# A nanobody against a helical face of a TetR family regulator

The site on this Actinomyces TetR family transcriptional regulator poses a mixed chemical problem. Its helices display aromatic and aliphatic side chains close to a run of acidic ones. A binder has to cover the nonpolar surface while leaving the carboxylates with water or hydrogen-bond partners.

Target sequence: MERDEIIESIVSEYDLEAGFIGQLRMRRFDRAGARRISDAIRRISPEGDVFDIRMARHLYAIPILAYWQRERLPSGEQCDLDEFVDRLFEVCVHALGAP

The binder is a 121-residue nanobody (VHH), starting from: QVQLVESGGGLVQAGGSLRLSCTASGYSGIFYIMAWYRQAPGKERELVAAIFFVGLAMYADSVKGRFTISRDNTKNTVSLQMDSLKPEDTAVYYCNAFRSSGESGGEYHFWGQGTQVTVSS

Predicted complex (target, then binder):
């Protein structure tokens, strides 16, 4: 139940008009959307739960999609995006391990 | 201080191949993303390929199937194998690395000086 709720909240961020990913495609860093994603990801518990493959896909996809759009953002928003990607990187390293 | 050094550029005929390499020094951690960009004269710099630290790669549509990005995390080296080269691939190619910063005040992106790739028809 909680995992489905987390996944659903992340899936909503792909909406072309209201979602964080949709806003990135329009060359805008949606700070509220970034916060929603960060909050959803903080609810992941890799030590206490089986890691859901659906969540793993989003952990990889979102930072790469954000990275792909970085150069098209205004310079001030590029810093915000870098900080966001760094936070997602920390979650990925924690959940999946660093080499 | 992090330094990125590219190599492997040069002149090649259309249909030929080149392999670019870039090695990072001055950083003992693992870069979250390593990538290749290119810039042709009078054009905006574009992302060509990026590779995540676990080996997942993404490519621009214009190079899919022809270019292959790879990385060696033990040496902080990223490579770009470029096959079936076209005159449109002529550009200065830049290495980029994005590090995870658990440390305050650090820079996230590091750039090489670039290496010229010229594809003659």
């Amino acid at each position: 139940m909680e995992r489905d709720e987390i996944i659903e909240s992340i899936v909503s961020e792909y909406d072309l008009e209201a979602g964080f990913i949709g806003q990135l495609r329009m060359r805008r860093f949606d700070r509220a959307g970034a916060r929603r994603i960060s909050d959803a990801i903080r609810r992941i518990s890799p030590e206490g739960d089986v890691f859901d493959i659906r969540m793993a896909r989003h952990l990889y996809a979102i930072p790469i999609l954000a990275y792909w759009q970085r150069e098209r953002l205004p310079s001030g928003e590029q810093c915000d995006l870098d900080e966001f990607v760094d936070r997602l990187f920390e979650v990925c390293v924690h959940a999946l391990g660093a080499p | 201080q992090v330094q990125l050094v590219e190599s492997g550029g040069g002149l090649v005929q259309a249909g030929g191949s080149l392999r670019l390499s870039c090695t990072a020094s001055g950083y003992s951690g693992i870069f979250y993303i390593m990538a290749w960009y290119r810039q042709a004269p009078g054009k905006e710099r574009e992302l060509v390929a990026a590779i995540f630290f676990v080996g997942l790669a993404m490519y621009a549509d214009s190079v899919k199937g022809r270019f292959t990005i790879s990385r060696d995390n033990t040496k902080n080296t990223v490579s770009l194998q470029m096959d079936s080269l076209k005159p449109e691939d002529t550009a200065v190619y830049y290495c980029n690395a994005f590090r995870s910063s658990g440390e305050s005040g650090g820079e996230y992106h590091f750039w090489g000086q670039g290496t010229q790739v010229t594809v003659s028809s």

All structures and binding effects described here are predicted by computation, and none is measured in a laboratory. Numbering runs sequentially along each chain and follows no antibody scheme. Mutations are always in the binder, and target residues are labelled as such. Each mutant is compared with the parent sequence, meaning the best design up to that point.

In the starting model, CDR1 and CDR2 lie over target Y60, I64 and F89, framework residues meet target Y67, W68 and E71, and CDR3 reaches the acidic target residues D82, E83, D86 and E90.

## Around target Y67 and F89

I30M + N96V is predicted to weaken binding. In the parent, CDR1 residue I30 only grazes target P99, while CDR3 residue N96 hydrogen-bonds to target Y67. Valine cannot make that bond, which may explain the loss, but the mutant cannot be placed reliably on the target and neither mutation is tested alone.

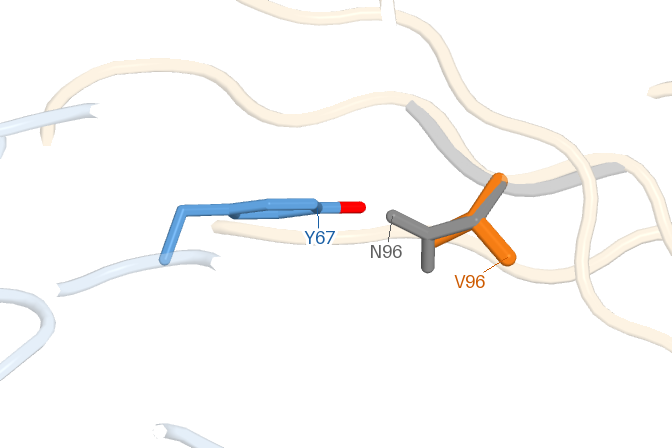
N96V beside target Y67, with the mutant laid onto the parent's pose, the old side chain in gray, the new one in orange and the target in blue. Only one of the repeated predictions is pictured each time, with dashes for its possible hydrogen bonds; some don't hold up in repeat predictions, and the text doesn't count them.

Y32K + M58Q leaves predicted binding about the same. K32 in CDR1 rests against target F89 as the tyrosine does, presumably through its methylene groups, and Q58 in CDR2 keeps the methionine's contacts with target I64 and W68. Binder F52 gains contact with target P63, while S100 loses its hydrogen bond to target E90. The parent sequence is kept.

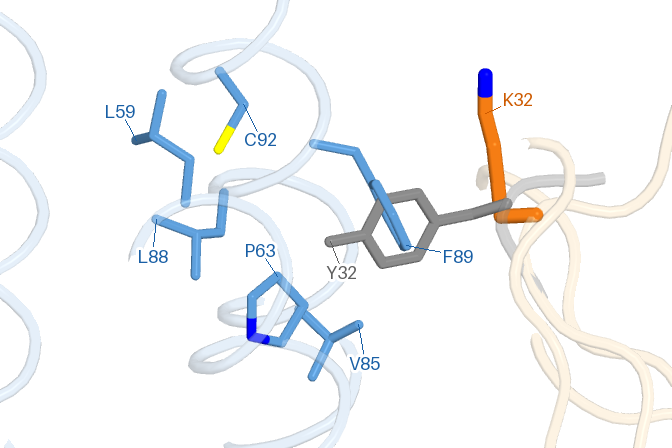
Y32K among target P63, V85, L88 and F89.

F53L + Y59F also has little predicted effect. In CDR2, F53 touches target F89 and P99, whereas the smaller leucine reaches only the proline. Position 59 skims target W68 with or without its hydroxyl. Binder A35 and A50 lose contact with target Y67, apparently at little net cost.

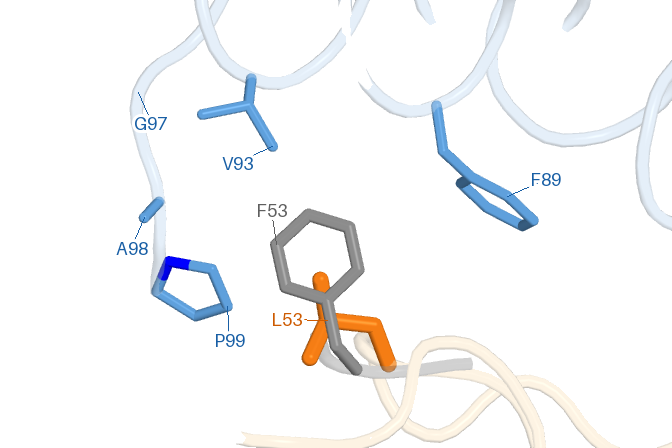
F53L near target F89, V93 and P99.

## The CDR2 and CDR1 surface

With F52Y, predicted binding is essentially unchanged. The ring keeps its contacts with target Y60 and I64 and adds target F89, and the new hydroxyl hydrogen-bonds to the target backbone at Y60 and I64. However, binder L56 leaves target I64 and S100 loses its bond to target E90. These losses, or the cost of taking a hydroxyl out of water, may cancel the gain.

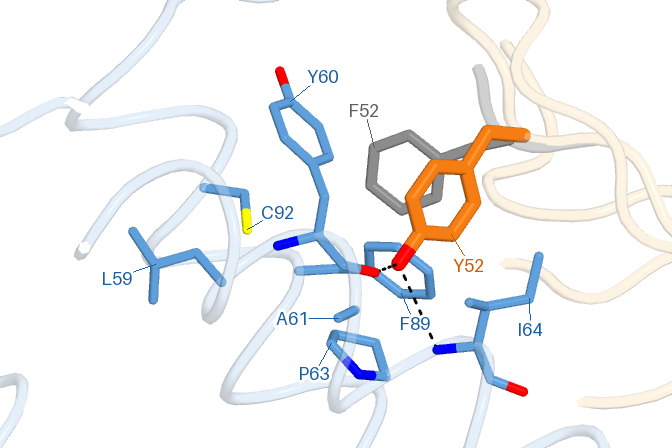
F52Y with target Y60, P63, I64 and F89.

Y32D is expected to be a weaker binder. The parent's tyrosine lies against target F89, and with aspartate the model finds no dependable binding position. A short carboxylate probably covers that ring poorly and may be repelled by nearby target acids. The lysine tolerated earlier is also charged, but it is positive and has a long nonpolar stem.

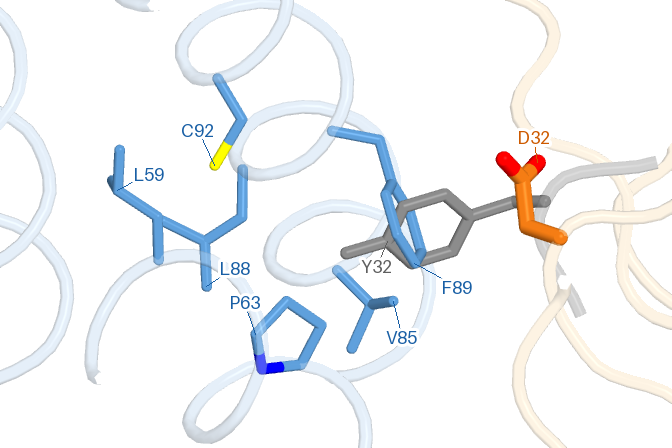
Y32D among target P63, V85, L88 and F89.

L56G + Y59F makes no appreciable difference to predicted binding. L56 touches target Y60 and I64, while glycine retains only a faint contact with the latter. Position 59 stays marginal to target W68. Losing a whole leucine side chain so cheaply suggests that position 56 contributes little.

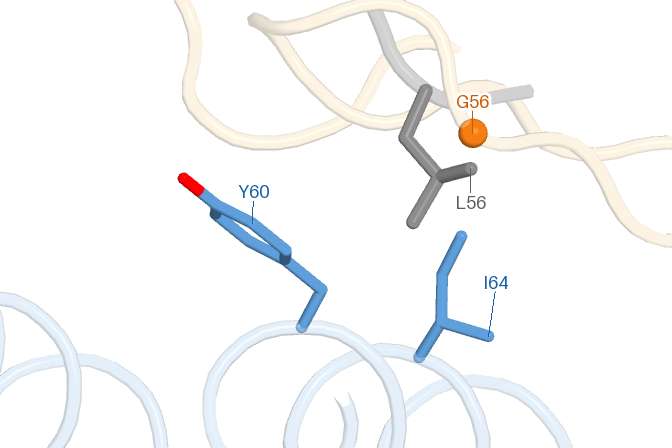
L56G beside target Y60 and I64.

Y32W is predicted to strengthen binding and becomes the parent sequence. Where tyrosine touches target F89, tryptophan spreads across target D86, F89, E90 and V93 and hydrogen-bonds to D86. The indole seems well suited to this boundary between nonpolar and acidic surface, since it offers both a broad ring and an NH donor. Binder F53 also gains contact with target V93, although A35 loses target Y67 and S100 loses its bond to target D86.

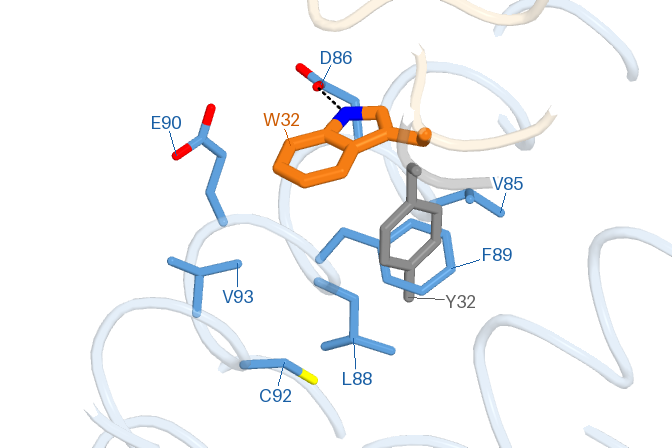
Y32W with target D86, F89, E90 and V93.

V54L is neither a better nor a poorer predicted binder than this new parent. Both side chains touch target Y60, so the extra carbon in CDR2 finds no new partner. An added contact between binder F98 and target D86 brings no evident benefit.

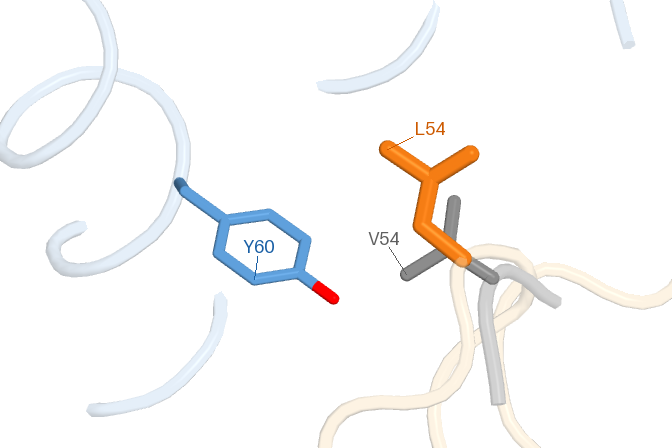
V54L next to target Y60.

Y59F on its own is predicted to be neutral. Either ring only brushes target W68, so the hydroxyl appears dispensable. Binder A35 and F52 regain contact with target Y67 and Y60, respectively, without shifting the outcome.

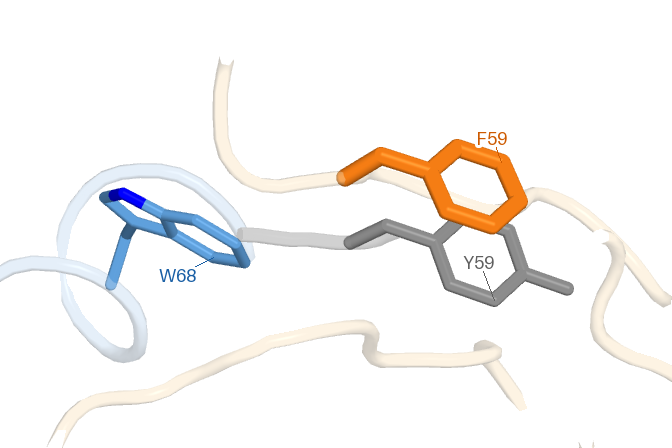
Y59F near target W68.

## From CDR2 across to CDR3

Predicted binding holds steady with V54D + G102I. Aspartate gives up most of the valine's contact with target Y60, and position 102 in CDR3 has no lasting target contact as either residue. Elsewhere in CDR3, R99 forms a salt bridge with target E90, F98 touches target D86, and the S100 backbone hydrogen-bonds to that aspartate. Either these gains offset the loss at position 54, or none of the changes matters much.

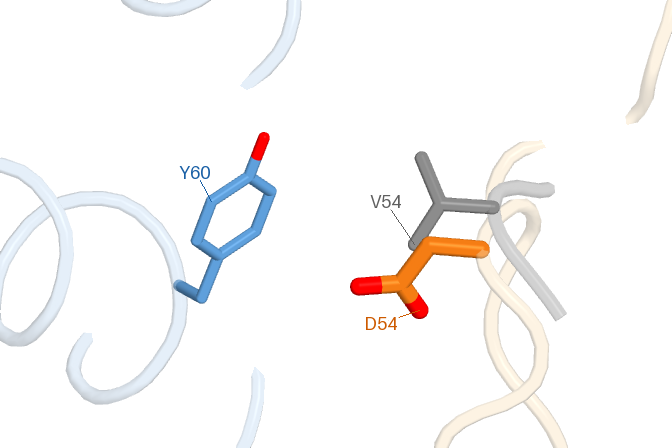
V54D next to target Y60.

F52L + H109L is a better predicted binder, and both mutations are carried forward. L52 keeps the phenylalanine's contacts with target I64 and F89 and adds target Y60. In CDR3, H109 touches target Y67 and R70 and hydrogen-bonds to target R70 and D82, whereas leucine keeps only the contact with R70. Binder A35 and Y37 gain contact with target Y67, and F53 with target Y60. Closer nonpolar packing may outweigh the lost hydrogen bonds, but the gain cannot be assigned to either mutation alone.

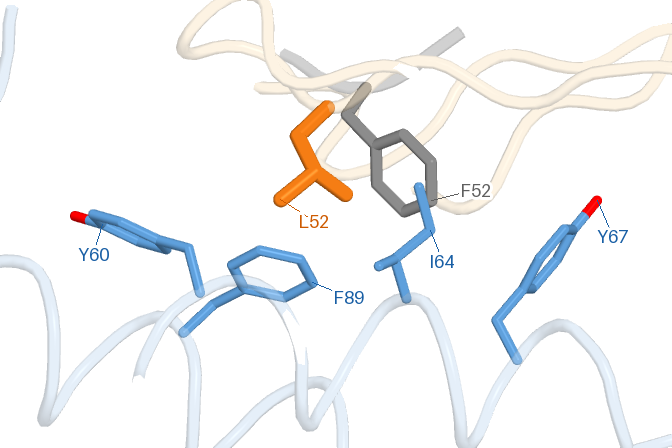
F52L among target Y60, I64, Y67 and F89.

W32Y + L52F, which restores two starting residues, is predicted to weaken binding greatly. Tyrosine keeps target F89 but loses the indole's bond to target D86 and its contacts with target E90 and V93. F52 no longer reaches target Y60. Binder F53 also loses target Y60 and V93, and the S101 backbone loses its bond to target D86. A new bond from S100 to that aspartate and a contact between binder W111 and target E71 evidently do not compensate. The result agrees with the earlier benefit of W32, though the share due to L52F is unknown.

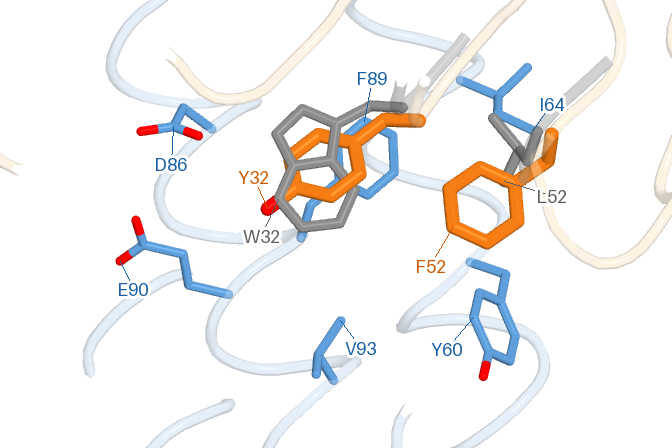
W32Y + L52F with target Y60, I64, D86, F89, E90 and V93.

V54W + Y108K is expected to hurt binding. W54 touches target Y60 and P99, just as valine does in this parent. In CDR3, K108 keeps the tyrosine's contacts with target D82, E83 and D86 and adds salt bridges to the last two. Binder W32 and L109 gain contact with target D86 and Y67, respectively, but R45 loses its salt bridge to target E71, and F53 leaves target Y60 and P99. The bulky tryptophan may displace its neighbour, or exposed salt bridges may be a poor exchange for an aromatic ring.

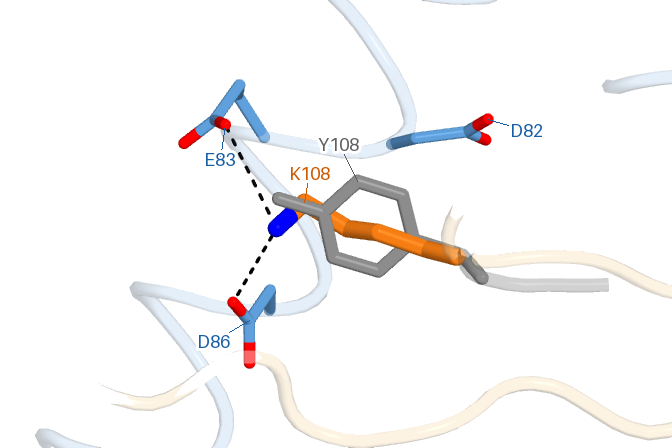
Y108K facing target D82, E83 and D86.

For M58Y, predicted binding is stronger, and the mutant becomes the parent sequence. Methionine touches target I64, L65 and W68, but tyrosine touches only I64, so its own contacts do not explain the gain. The rigid ring may help seat the rest of the binder: I33 gains target I64, L56 gains target R57 and L109 gains target Y67. Meanwhile, binder L47 loses target Y67 and F53 loses target P99.

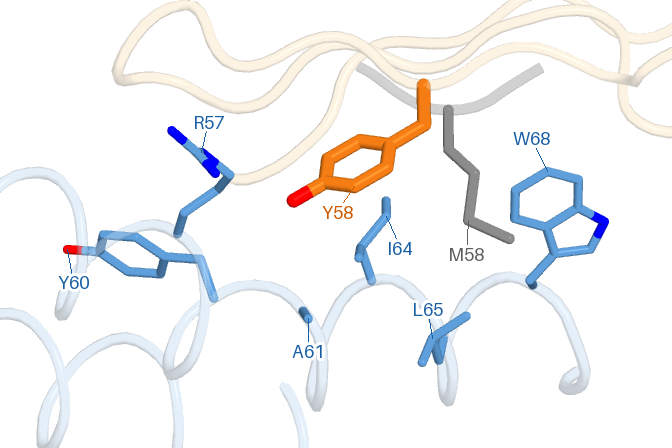
M58Y near target R57, I64, L65 and W68.

## The patch between target Y60 and V93

W32E + I33T is a far poorer predicted binder. In the parent, W32 bonds to target D86 and covers target F89, E90 and V93, while I33 lies against target I64, Y67 and F89. The mutant has no reliably modelled binding position. Glutamate probably brings negative charge close to target acids, consistent with Y32D, and threonine offers less nonpolar surface than isoleucine. Either or both could account for the loss.

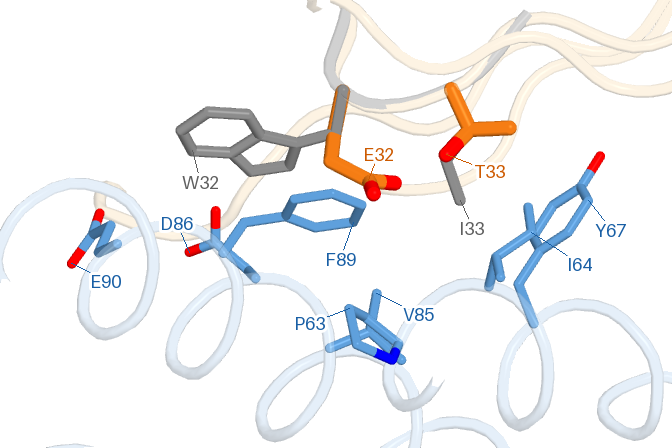
W32E + I33T laid onto the parent's pose, with target I64, Y67, D86, F89 and E90.

L52S is predicted to weaken binding. Leucine bridges target Y60, I64 and F89, while serine reaches only F89. Binder Y37, L47 and A50 pick up contacts, but L56 loses target R57 and L109 loses target Y67. Since phenylalanine and tyrosine perform alike here earlier, the likely problem is too little nonpolar bulk, more than the hydroxyl itself.

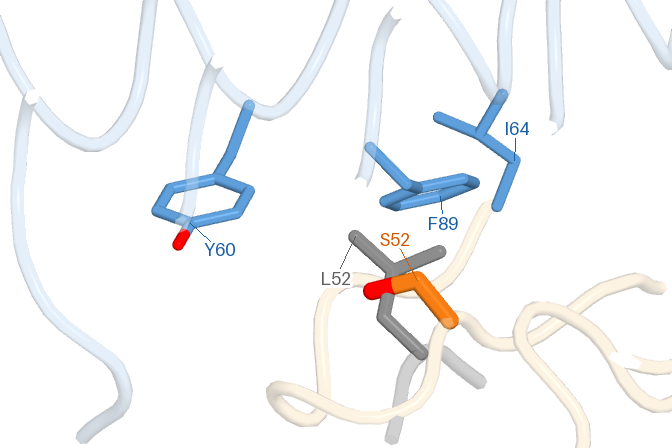
L52S among target Y60, I64 and F89.

With F53S + G105L, predicted binding is much weaker. F53 covers target Y60, F89 and V93, and the G105 backbone in CDR3 hydrogen-bonds to target E83. Neither replacement holds a steady target contact. Binder W32 also loses target E90 and L56 loses target R57, although Y37 and L47 gain contacts. Serine probably leaves the nonpolar patch uncovered, unlike the leucine tolerated earlier, and L105 may disturb a loop shape that needs glycine. The two effects cannot be separated.

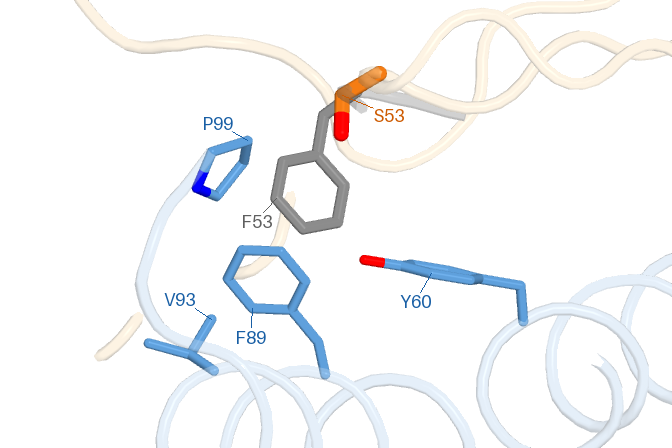
F53S near target Y60, F89, V93 and P99.

## The whole interface

The best design carries Y32W + F52L + M58Y + H109L. It is expected to be a much stronger binder than the starting nanobody, and its interface is modelled with moderate confidence.

Final sequence: QVQLVESGGGLVQAGGSLRLSCTASGYSGIFWIMAWYRQAPGKERELVAAILFVGLAYYADSVKGRFTISRDNTKNTVSLQMDSLKPEDTAVYYCNAFRSSGESGGEYLFWGQGTQVTVSS

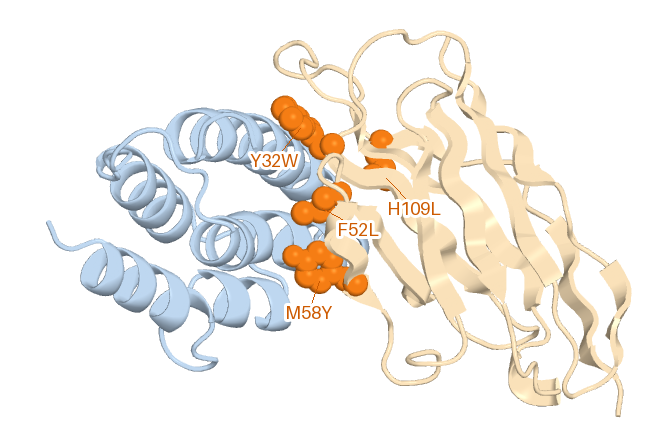
The final complex, with the target in pale blue, the binder in pale orange and the side chains that differ from the start as orange spheres.

## What this target wants from a binder

The predictions favor broad nonpolar cover of target Y60, I64, F89 and V93, with hydrogen-bond donors along the acidic border. The clearest preference is tryptophan at binder position 32, covering target F89 and V93 while bonding to target D86. Position 52 needs hydrophobic bulk, with leucine favored in combination with L109, and position 58 favors tyrosine. I33 and F53 complete the cover, although the evidence for them comes from paired mutations.

The rest of the modelled interface is less thoroughly tested. Binder Y37 and N96 hydrogen-bond to target Y67, and R45 pairs with target E71. F98 and Y108 lie across the acidic helix, while S101, S104 and G105 bond to target D86 or E83. Positions 56, 59 and 102 appear forgiving, as does 54 for modestly sized residues.

The predictions argue against acidic residues at position 32 and serine at 52, and suggest caution with small polar residues at 33 and 53, a very bulky residue at 54, or replacing N96, G105 and Y108. Extra hydrogen bonds and salt bridges do not by themselves improve predicted binding, so they are best sought where the nonpolar cover stays intact.